Redesigning a minibinder against D-dopachrome decarboxylase

The target was D-dopachrome decarboxylase from Percomorphaceae: MPFIELQSNLPAGQFSEAFLKRLCSSTAAALGKPEDRMNVVVTPGLPMLIAGSTSPCVILSVSAIGVTDTAEKNKEHSAKIFEFLTKELDLNQDRIVIMFNALEPHQVGKKGTVMSFL

The starting binder had 93 residues and four helices: GLRELLRRLMEVNRRIHEERDVREIERLFERYMEVGRRYLREEVRLGKITRKQLENSFRELRELRREIKREVREGKMDVKKDLYELKEIVFHV

Co-folded model of the target and the binder:
């Protein structure tokens, strides 16, 4: 159950349904998860600063159980996802930050409870 | 109904957490999968998931079952990891 949140100051028109599907496919492949287990949200047109600049940029949050919990895993994920984002959005690497979060079952709500109790 | 099947899944989960015997844990995983398949079928009947999603989930359950059998045979079952994967299959389609 990975959660992908892309925040950007790029305009909404840059983030078509086709882009959403490619982001889903790319992040699923990077994490070794099926695409139908991915949860993806894109929030465009935000006021943002990276390194003191309002130039086009992206902050991507990648949260999952069991696959984002070590530096070695995240290094592999980061390399693949940076390649996707720089190519797809025509951004310099200095304009992208990826945050990885290691989730536990108790942090994920489903069916009115948490995954720990299902 | 769906609510009763969910309650049964939660009970089997509780038993897995309380059990220390690997053979009994494997039996409880089998029971969880059995109830899980009924839960998924009911979701199809109620229109909550598609028949294709059901087929995919059943395939994933079969694959996980084979992997668990191998892990138990080799004496290296990671119960927490396998349980997370099982729940992801049952509750994410």
């Amino acid at each position: 159950m990975p959660f992908i949140e892309l925040q950007s100051n790029l305009p909404a028109g840059q983030f078509s349904e086709a882009f959403l599907k490619r982001l889903c496919s790319s992040t699923a492949a990077a994490l070794g998860k099926p695409e139908d287990r991915m949860n993806v949200v894109v929030t465009p047109g935000l006021p943002m600063l990276i390194a003191g600049s309002t130039s086009p940029c992206v902050i991507l949050s990648v949260s999952a159980i069991g696959v984002t919990d070590t530096a070695e895993k995240n290094k592999e994920h980061s390399a693949k996802i940076f390649e996707f984002l720089t190519k797809e959005l025509d951004l310099n690497q200095d304009r992208i930050v990826i945050m990885f979060n290691a989730l536990e079952p108790h942090q994920v709500g489903k069916k009115g409870t948490v995954m720990s109790f299902l | 109904g769906l609510r009763e099947l969910l309650r049964r899944l939660m009970e089997v989960n509780r038993r897995i957490h309380e059990e220390r015997d690997v053979r009994e844990i494997e039996r409880l995983f089998e029971r969880y999968m059995e109830v899980g398949r009924r839960y998924l079928r009911e979701e199809v009947r109620l229109g909550k998931i598609t028949r294709k999603q059901l087929e995919n989930s059943f395939r994933e359950l079969r694959e996980l079952r084979r992997e668990i059998k191998r892990e138990v045979r080799e004496g290296k079952m990671d119960v927490k990891k396998d349980l997370y994967e099982l729940k992801e299959i049952v509750f994410h389609v």

The site joined the target's N-terminal Met1, a charged stretch containing Lys33, Asp36 and Arg37, and the C-terminal region from Lys110 to Leu118. All structures and binding effects here were computed, and none were measured. Each variant was made from the best design so far, the parent, and only improvements were carried forward.

The first variant changed valine 44 to histidine, at a spot on helix 2 with no lasting target contact. Predicted engagement of the target persisted essentially unchanged. Histidine found no steady partner either, and valine stayed.

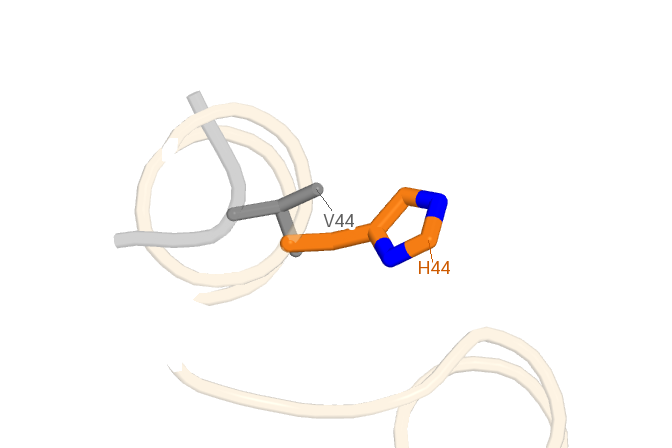
Valine 44 to histidine, with the old side chain gray and the new orange; target residues, blue in close-ups, are too distant to appear. Only one of the repeated predictions is pictured each time, with dashes for its possible hydrogen bonds; the description keeps to bonds found in a majority of the models.

Next came serine 57 to tyrosine in helix 3, where serine had no steady hold on the target. The change helped predicted binding and entered the parent. Tyrosine hydrogen-bonded to target Asp36 and rested against Arg37, probably bridging a gap too wide for serine. Elsewhere, binder Glu88 settled against target Lys33, while binder Glu43 lost its salt bridge to target Lys111.

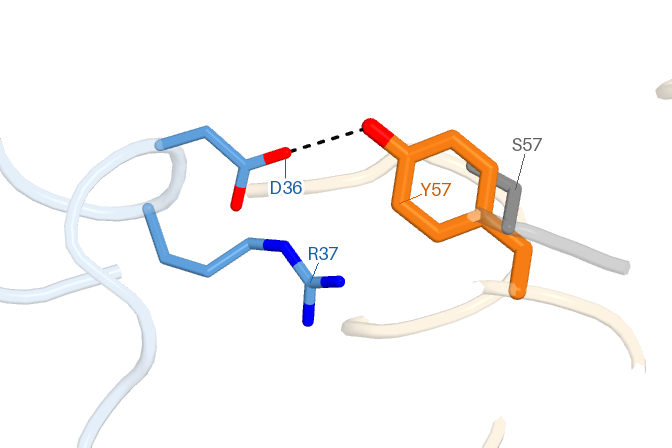
Serine 57 to tyrosine, with target Asp36 and Arg37.

Methionine 10 to lysine, in helix 1, was paired with valine 93 to alanine at the binder's tail. Methionine had leaned on target Leu118; valine had touched target Met1, Lys110 and Met115, with a backbone-to-backbone hydrogen bond to Met1. The way I see it, the pair was a gain for predicted binding, and both were kept. Lysine still met Leu118, and alanine gave up only Met115. A smaller tail residue may fit more easily, though neither substitution was tested alone.

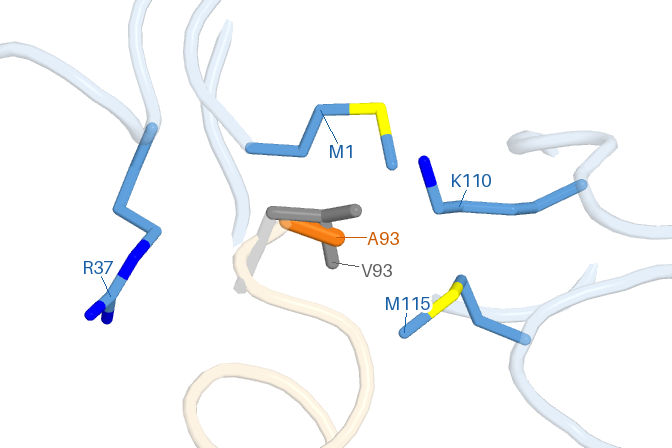
Valine 93 to alanine, with target Met1, Arg37, Lys110 and Met115.

One variant combined tyrosine 32 to glycine, glutamate 60 to lysine and lysine 87 to threonine, in helices 2, 3 and 4. Tyrosine had contacted target Leu118, glutamate had formed a salt bridge with target Arg37, and lysine had hydrogen-bonded to the target backbone at Met115, Ser116 and Leu118. Predicted engagement waned sharply, leaving no reliable bound arrangement. Charge repulsion, lost packing and threonine's short reach could all have contributed.

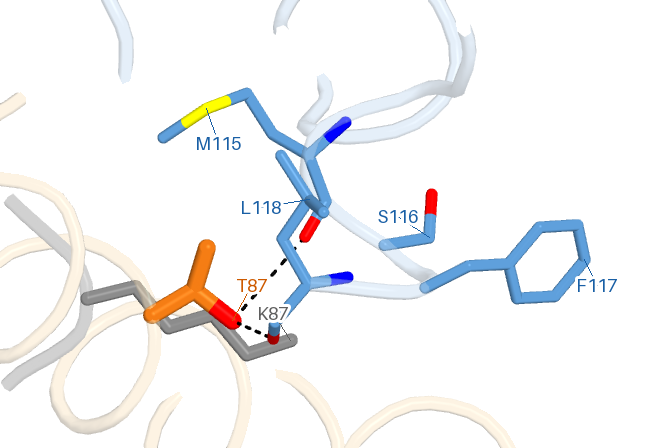
Lysine 87 to threonine, with target Met115 through Leu118.

Histidine 17 to arginine altered a helix 1 residue that grazed target Ser116. The change was neutral for predicted binding and was set aside. Despite its length, arginine also only brushed Ser116.

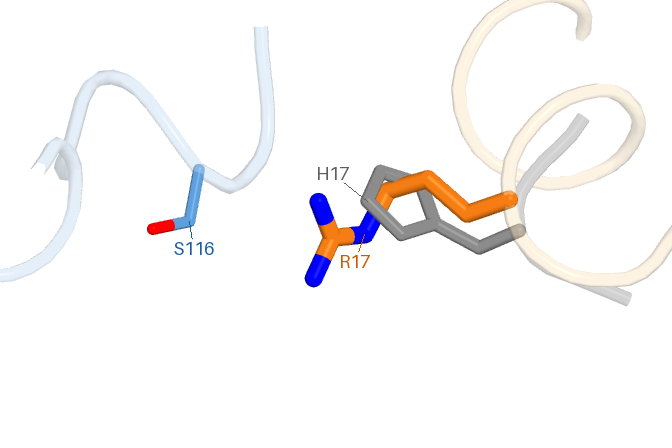
Histidine 17 to arginine, with target Ser116.

Alanine 93 to isoleucine enlarged the residue lying against target Met1 and Lys110. I read this as a loss for predicted binding. Isoleucine touched both, but the backbone hydrogen bond to Met1 disappeared, as did binder Glu88's packing against target Lys33. The extra bulk may have nudged the tail out of place.

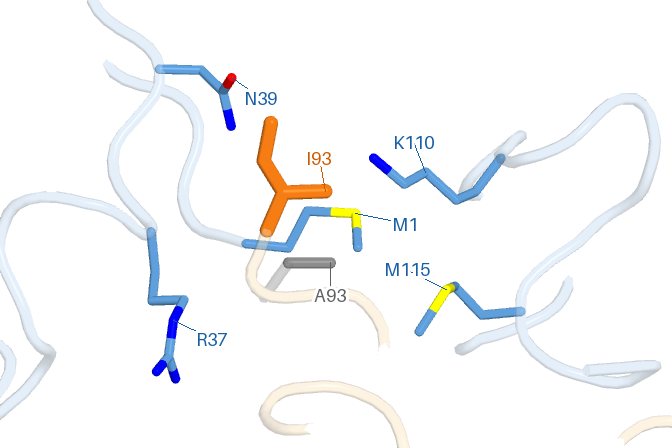
Alanine 93 to isoleucine, with target Met1, Arg37, Lys110 and Met115.

Lysine 10 to serine came with tyrosine 39 to tryptophan, in helix 2, and alanine 93 to tryptophan. On the target, lysine had touched Leu118, tyrosine had hydrogen-bonded to Lys111, and alanine had held Met1 and Lys110. Modelled engagement fell steeply. Serine bonded to the backbone of target Phe117 and the tail tryptophan reached Met115 and Leu118, but neither tryptophan kept its predecessor's hydrogen bond. The new contacts apparently could not replace the old ones.

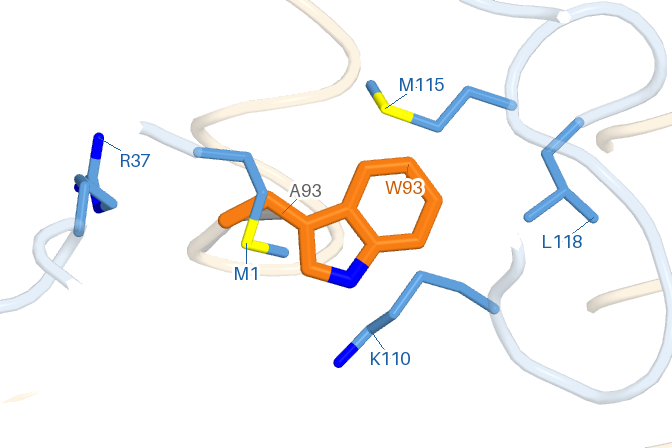
Alanine 93 to tryptophan, with target Met1, Lys110, Met115 and Leu118.

Glutamate 60 to arginine and lysine 87 to arginine changed the partners of target Arg37 and the target's C-terminal backbone. The pair badly hurt predicted binding, and no dependable complex emerged. Binder Arg60 would probably repel target Arg37, while arginine's broad tip might not fit where lysine's compact amine had.

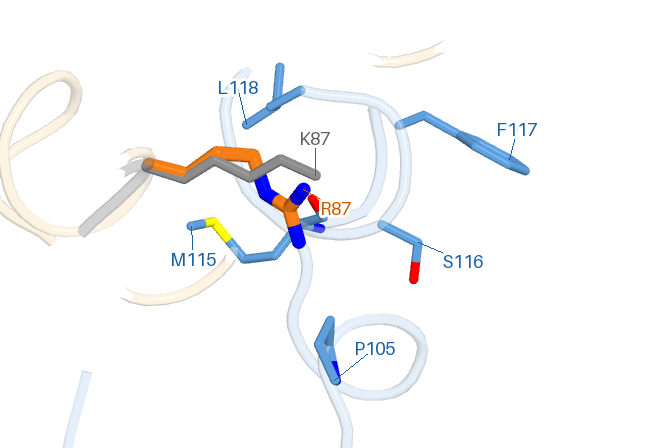
Lysine 87 to arginine, overlaid on the parent's pose, with target Pro105 and Met115 through Leu118.

Arginine 38 to glutamate reversed a charge on helix 2 that had no regular target partner. To my eye, it was a non-event for predicted binding. Glutamate also stayed clear of the target, which probably explains the tolerance.

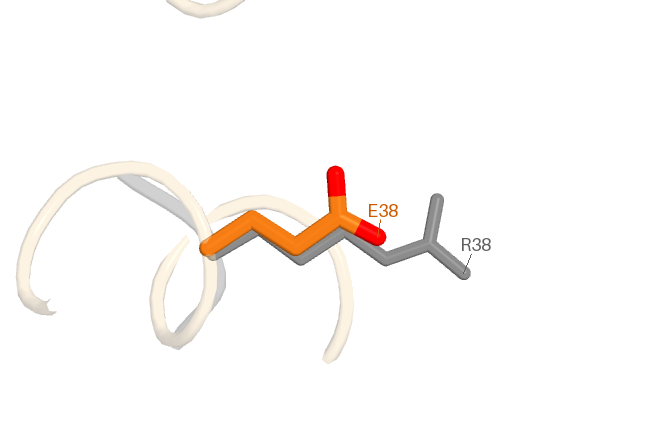
Arginine 38 to glutamate, with no target residue near enough to draw.

Asparagine 56 to aspartate added a charge on helix 3, again without a lasting contact to replace. Predicted engagement held about level. Although next to binder Tyr57, aspartate formed no stable interaction with the target.

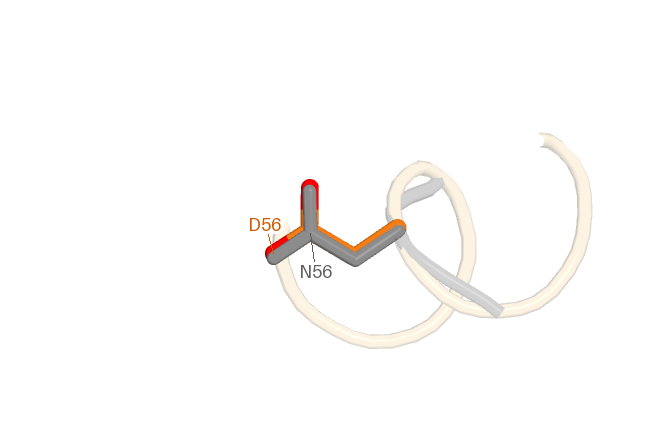
Asparagine 56 to aspartate, with no target residue in range.

Lysine 87 to glycine, glutamate 88 to leucine and alanine 93 to arginine came together. Lysine had held the target's C-terminal backbone, glutamate and alanine had bonded to its Met1 backbone, and glutamate had also paired with target Lys33. The changes severely hurt predicted binding, and the binder could not be placed with confidence. Glycine and leucine cannot make those side-chain bonds, and arginine may have crowded the tail.

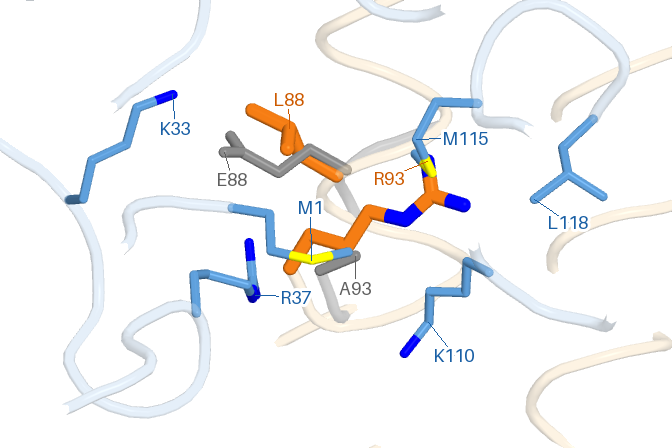
Alanine 93 to arginine and glutamate 88 to leucine, overlaid on the parent's pose, with target Met1, Lys33, Arg37 and Lys110.

Glutamate 43 to arginine, in helix 2, accompanied glutamate 88 to valine. The former glutamate had skimmed target Lys111, while the latter had contacted target Met1, Lys33 and Arg37. As I see it, this was a large loss for predicted binding, with no trustworthy placement. Removing acids that faced positively charged target residues is a plausible cause.

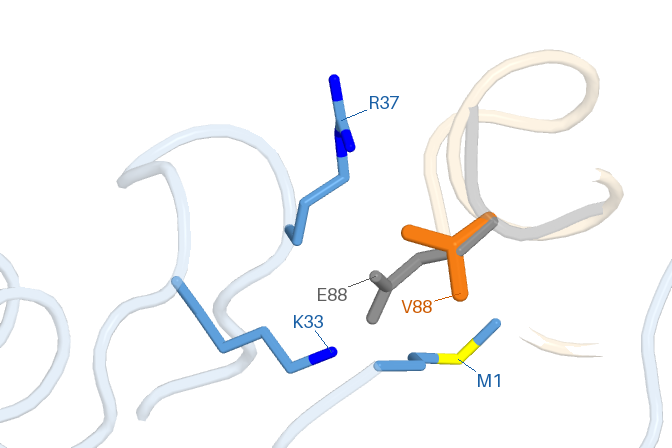
Glutamate 88 to valine, overlaid on the parent's pose, with target Met1, Lys33 and Arg37.

Alanine 93 to leucine revisited the tail beside target Met1 and Lys110. Predicted engagement waned. Leucine kept the backbone hydrogen bond and added target Met115, but binder Glu88 again lost its packing against target Lys33. Bulk therefore seems a better shared explanation for leucine and isoleucine than a broken hydrogen bond.

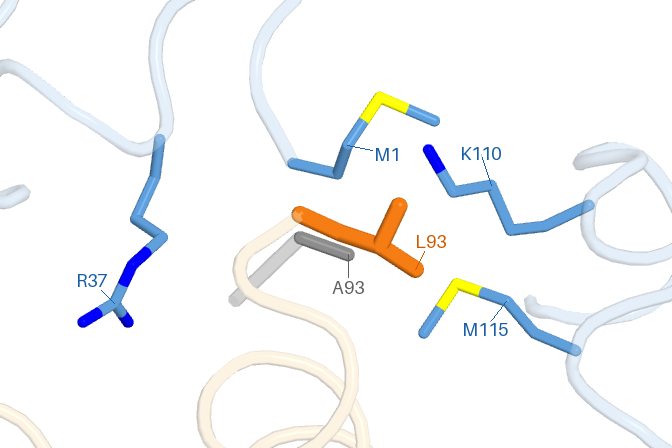
Alanine 93 to leucine, with target Met1, Arg37, Lys110 and Met115.

Tyrosine 57 to phenylalanine removed the hydroxyl from the residue bonded to target Asp36. The change hurt predicted binding. The remaining ring made only glancing contact with Asp36 and Arg37, suggesting that the hydroxyl had anchored it.

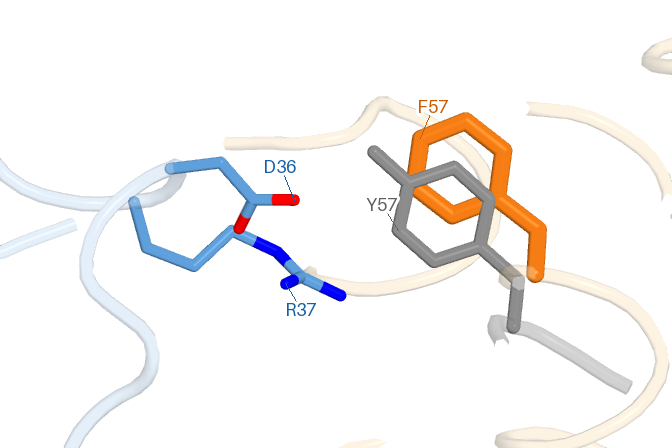
Tyrosine 57 to phenylalanine, with target Asp36 and Arg37.

Lysine 10 to alanine shortened a side chain resting on target Leu118. I would call it a non-event for predicted binding, and lysine stayed. Alanine just grazed target Phe117. Binder Glu43 regained its salt bridge to target Lys111, perhaps offsetting contacts lost here and elsewhere.

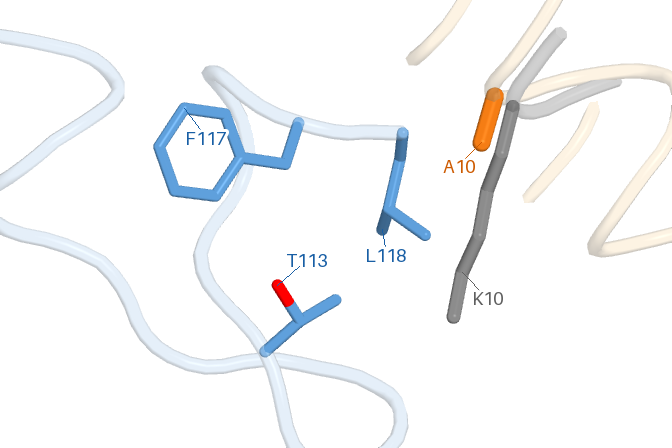
Lysine 10 to alanine, with target Thr113, Phe117 and Leu118.

Histidine 17 to arginine returned alongside valine 44 to alanine and leucine 46 to glutamate. Histidine had brushed target Ser116, and the two helix 2 residues had no persistent target contacts. Predicted engagement intensified, and all three substitutions entered the parent. Arginine now hydrogen-bonded to the Ser116 backbone and lay against target Phe117, while the other two remained off the interface. Since arginine alone had been neutral, the gain belongs to the combination; the contacts do not explain what its companions added.

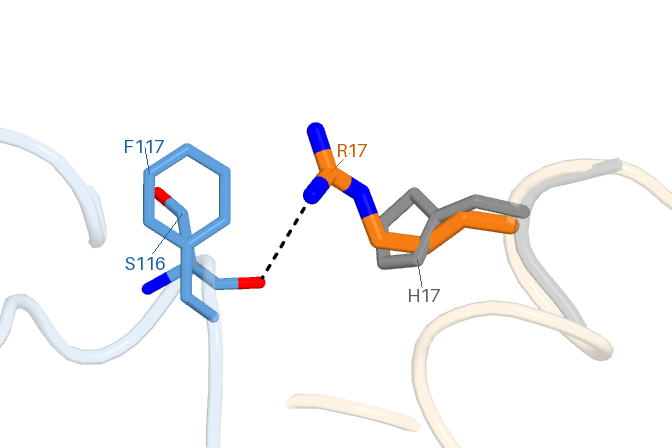
Histidine 17 to arginine, with target Ser116 and Phe117.

Lysine 10 to isoleucine, tyrosine 32 to leucine and phenylalanine 91 to isoleucine replaced residues surrounding target Leu118. The phenylalanine, on helix 4, had also touched target Lys111. These changes greatly hurt predicted binding and left the binder's position uncertain. All the replacements were hydrophobic, so shape, perhaps that of the aromatic rings, probably mattered too.

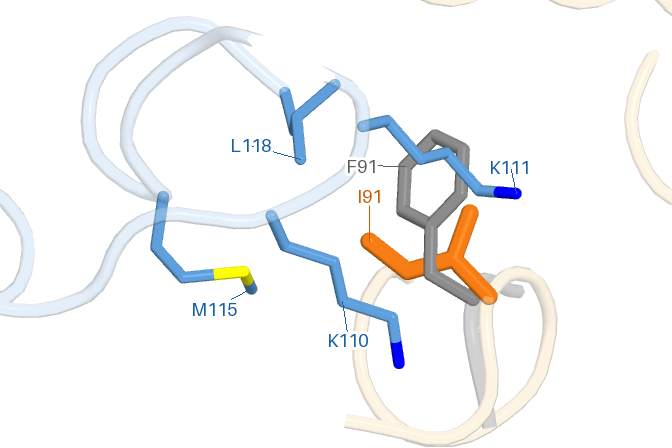
Phenylalanine 91 to isoleucine, with target Lys110, Lys111, Met115 and Leu118.

Leucine 9 to proline was paired with glutamate 88 to arginine. Leucine had scarcely reached target Leu118, while glutamate had held target Met1 and Lys33. The way I see it, this was a heavy loss for predicted binding, with no convincing complex. Proline may have disrupted helix 1, and arginine would be expected to repel Lys33.

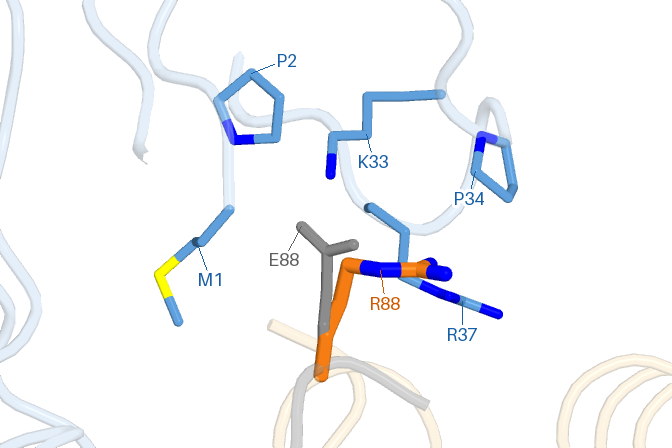
Glutamate 88 to arginine, overlaid on the parent's pose, with target Met1, Lys33 and Arg37.

The best design carried Lys10, Arg17, Ala44, Glu46, Tyr57 and Ala93. It was predicted to bind far better than the start, with a confidently modelled interface: GLRELLRRLKEVNRRIREERDVREIERLFERYMEVGRRYLREEAREGKITRKQLENYFRELRELRREIKREVREGKMDVKKDLYELKEIVFHA

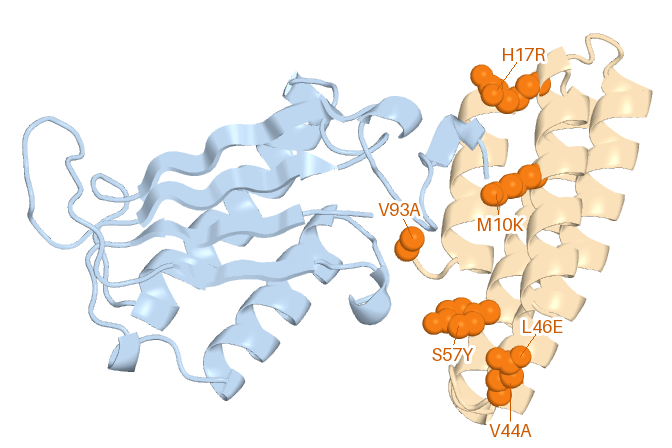
The final complex, with the target pale blue, the binder pale orange and substituted side chains as orange spheres.

Against this target, the predictions favor a binder that meets the charged stretch with matching polar groups: Glu88 for target Lys33, Glu60 for target Arg37 and Tyr57's hydroxyl for target Asp36. At the target's C-terminal end, they favor binder Lys87, Asn13 and Arg17 as hydrogen-bond partners for the backbone, with Arg17 helping only in company with Ala44 and Glu46. They also favor keeping the binder's aromatic Tyr32 and Phe91 around target Leu118, its Tyr39 at target Lys111, and a small residue at position 93 whose backbone pairs with target Met1.

The evidence is cleanest at binder positions 57 and 93, where single substitutions argue against removing the hydroxyl or enlarging the tail. The combined variants suggest avoiding positive charge at positions 60 and 88, replacement of Lys87, and loss of the aromatic rings, though they cannot apportion the blame.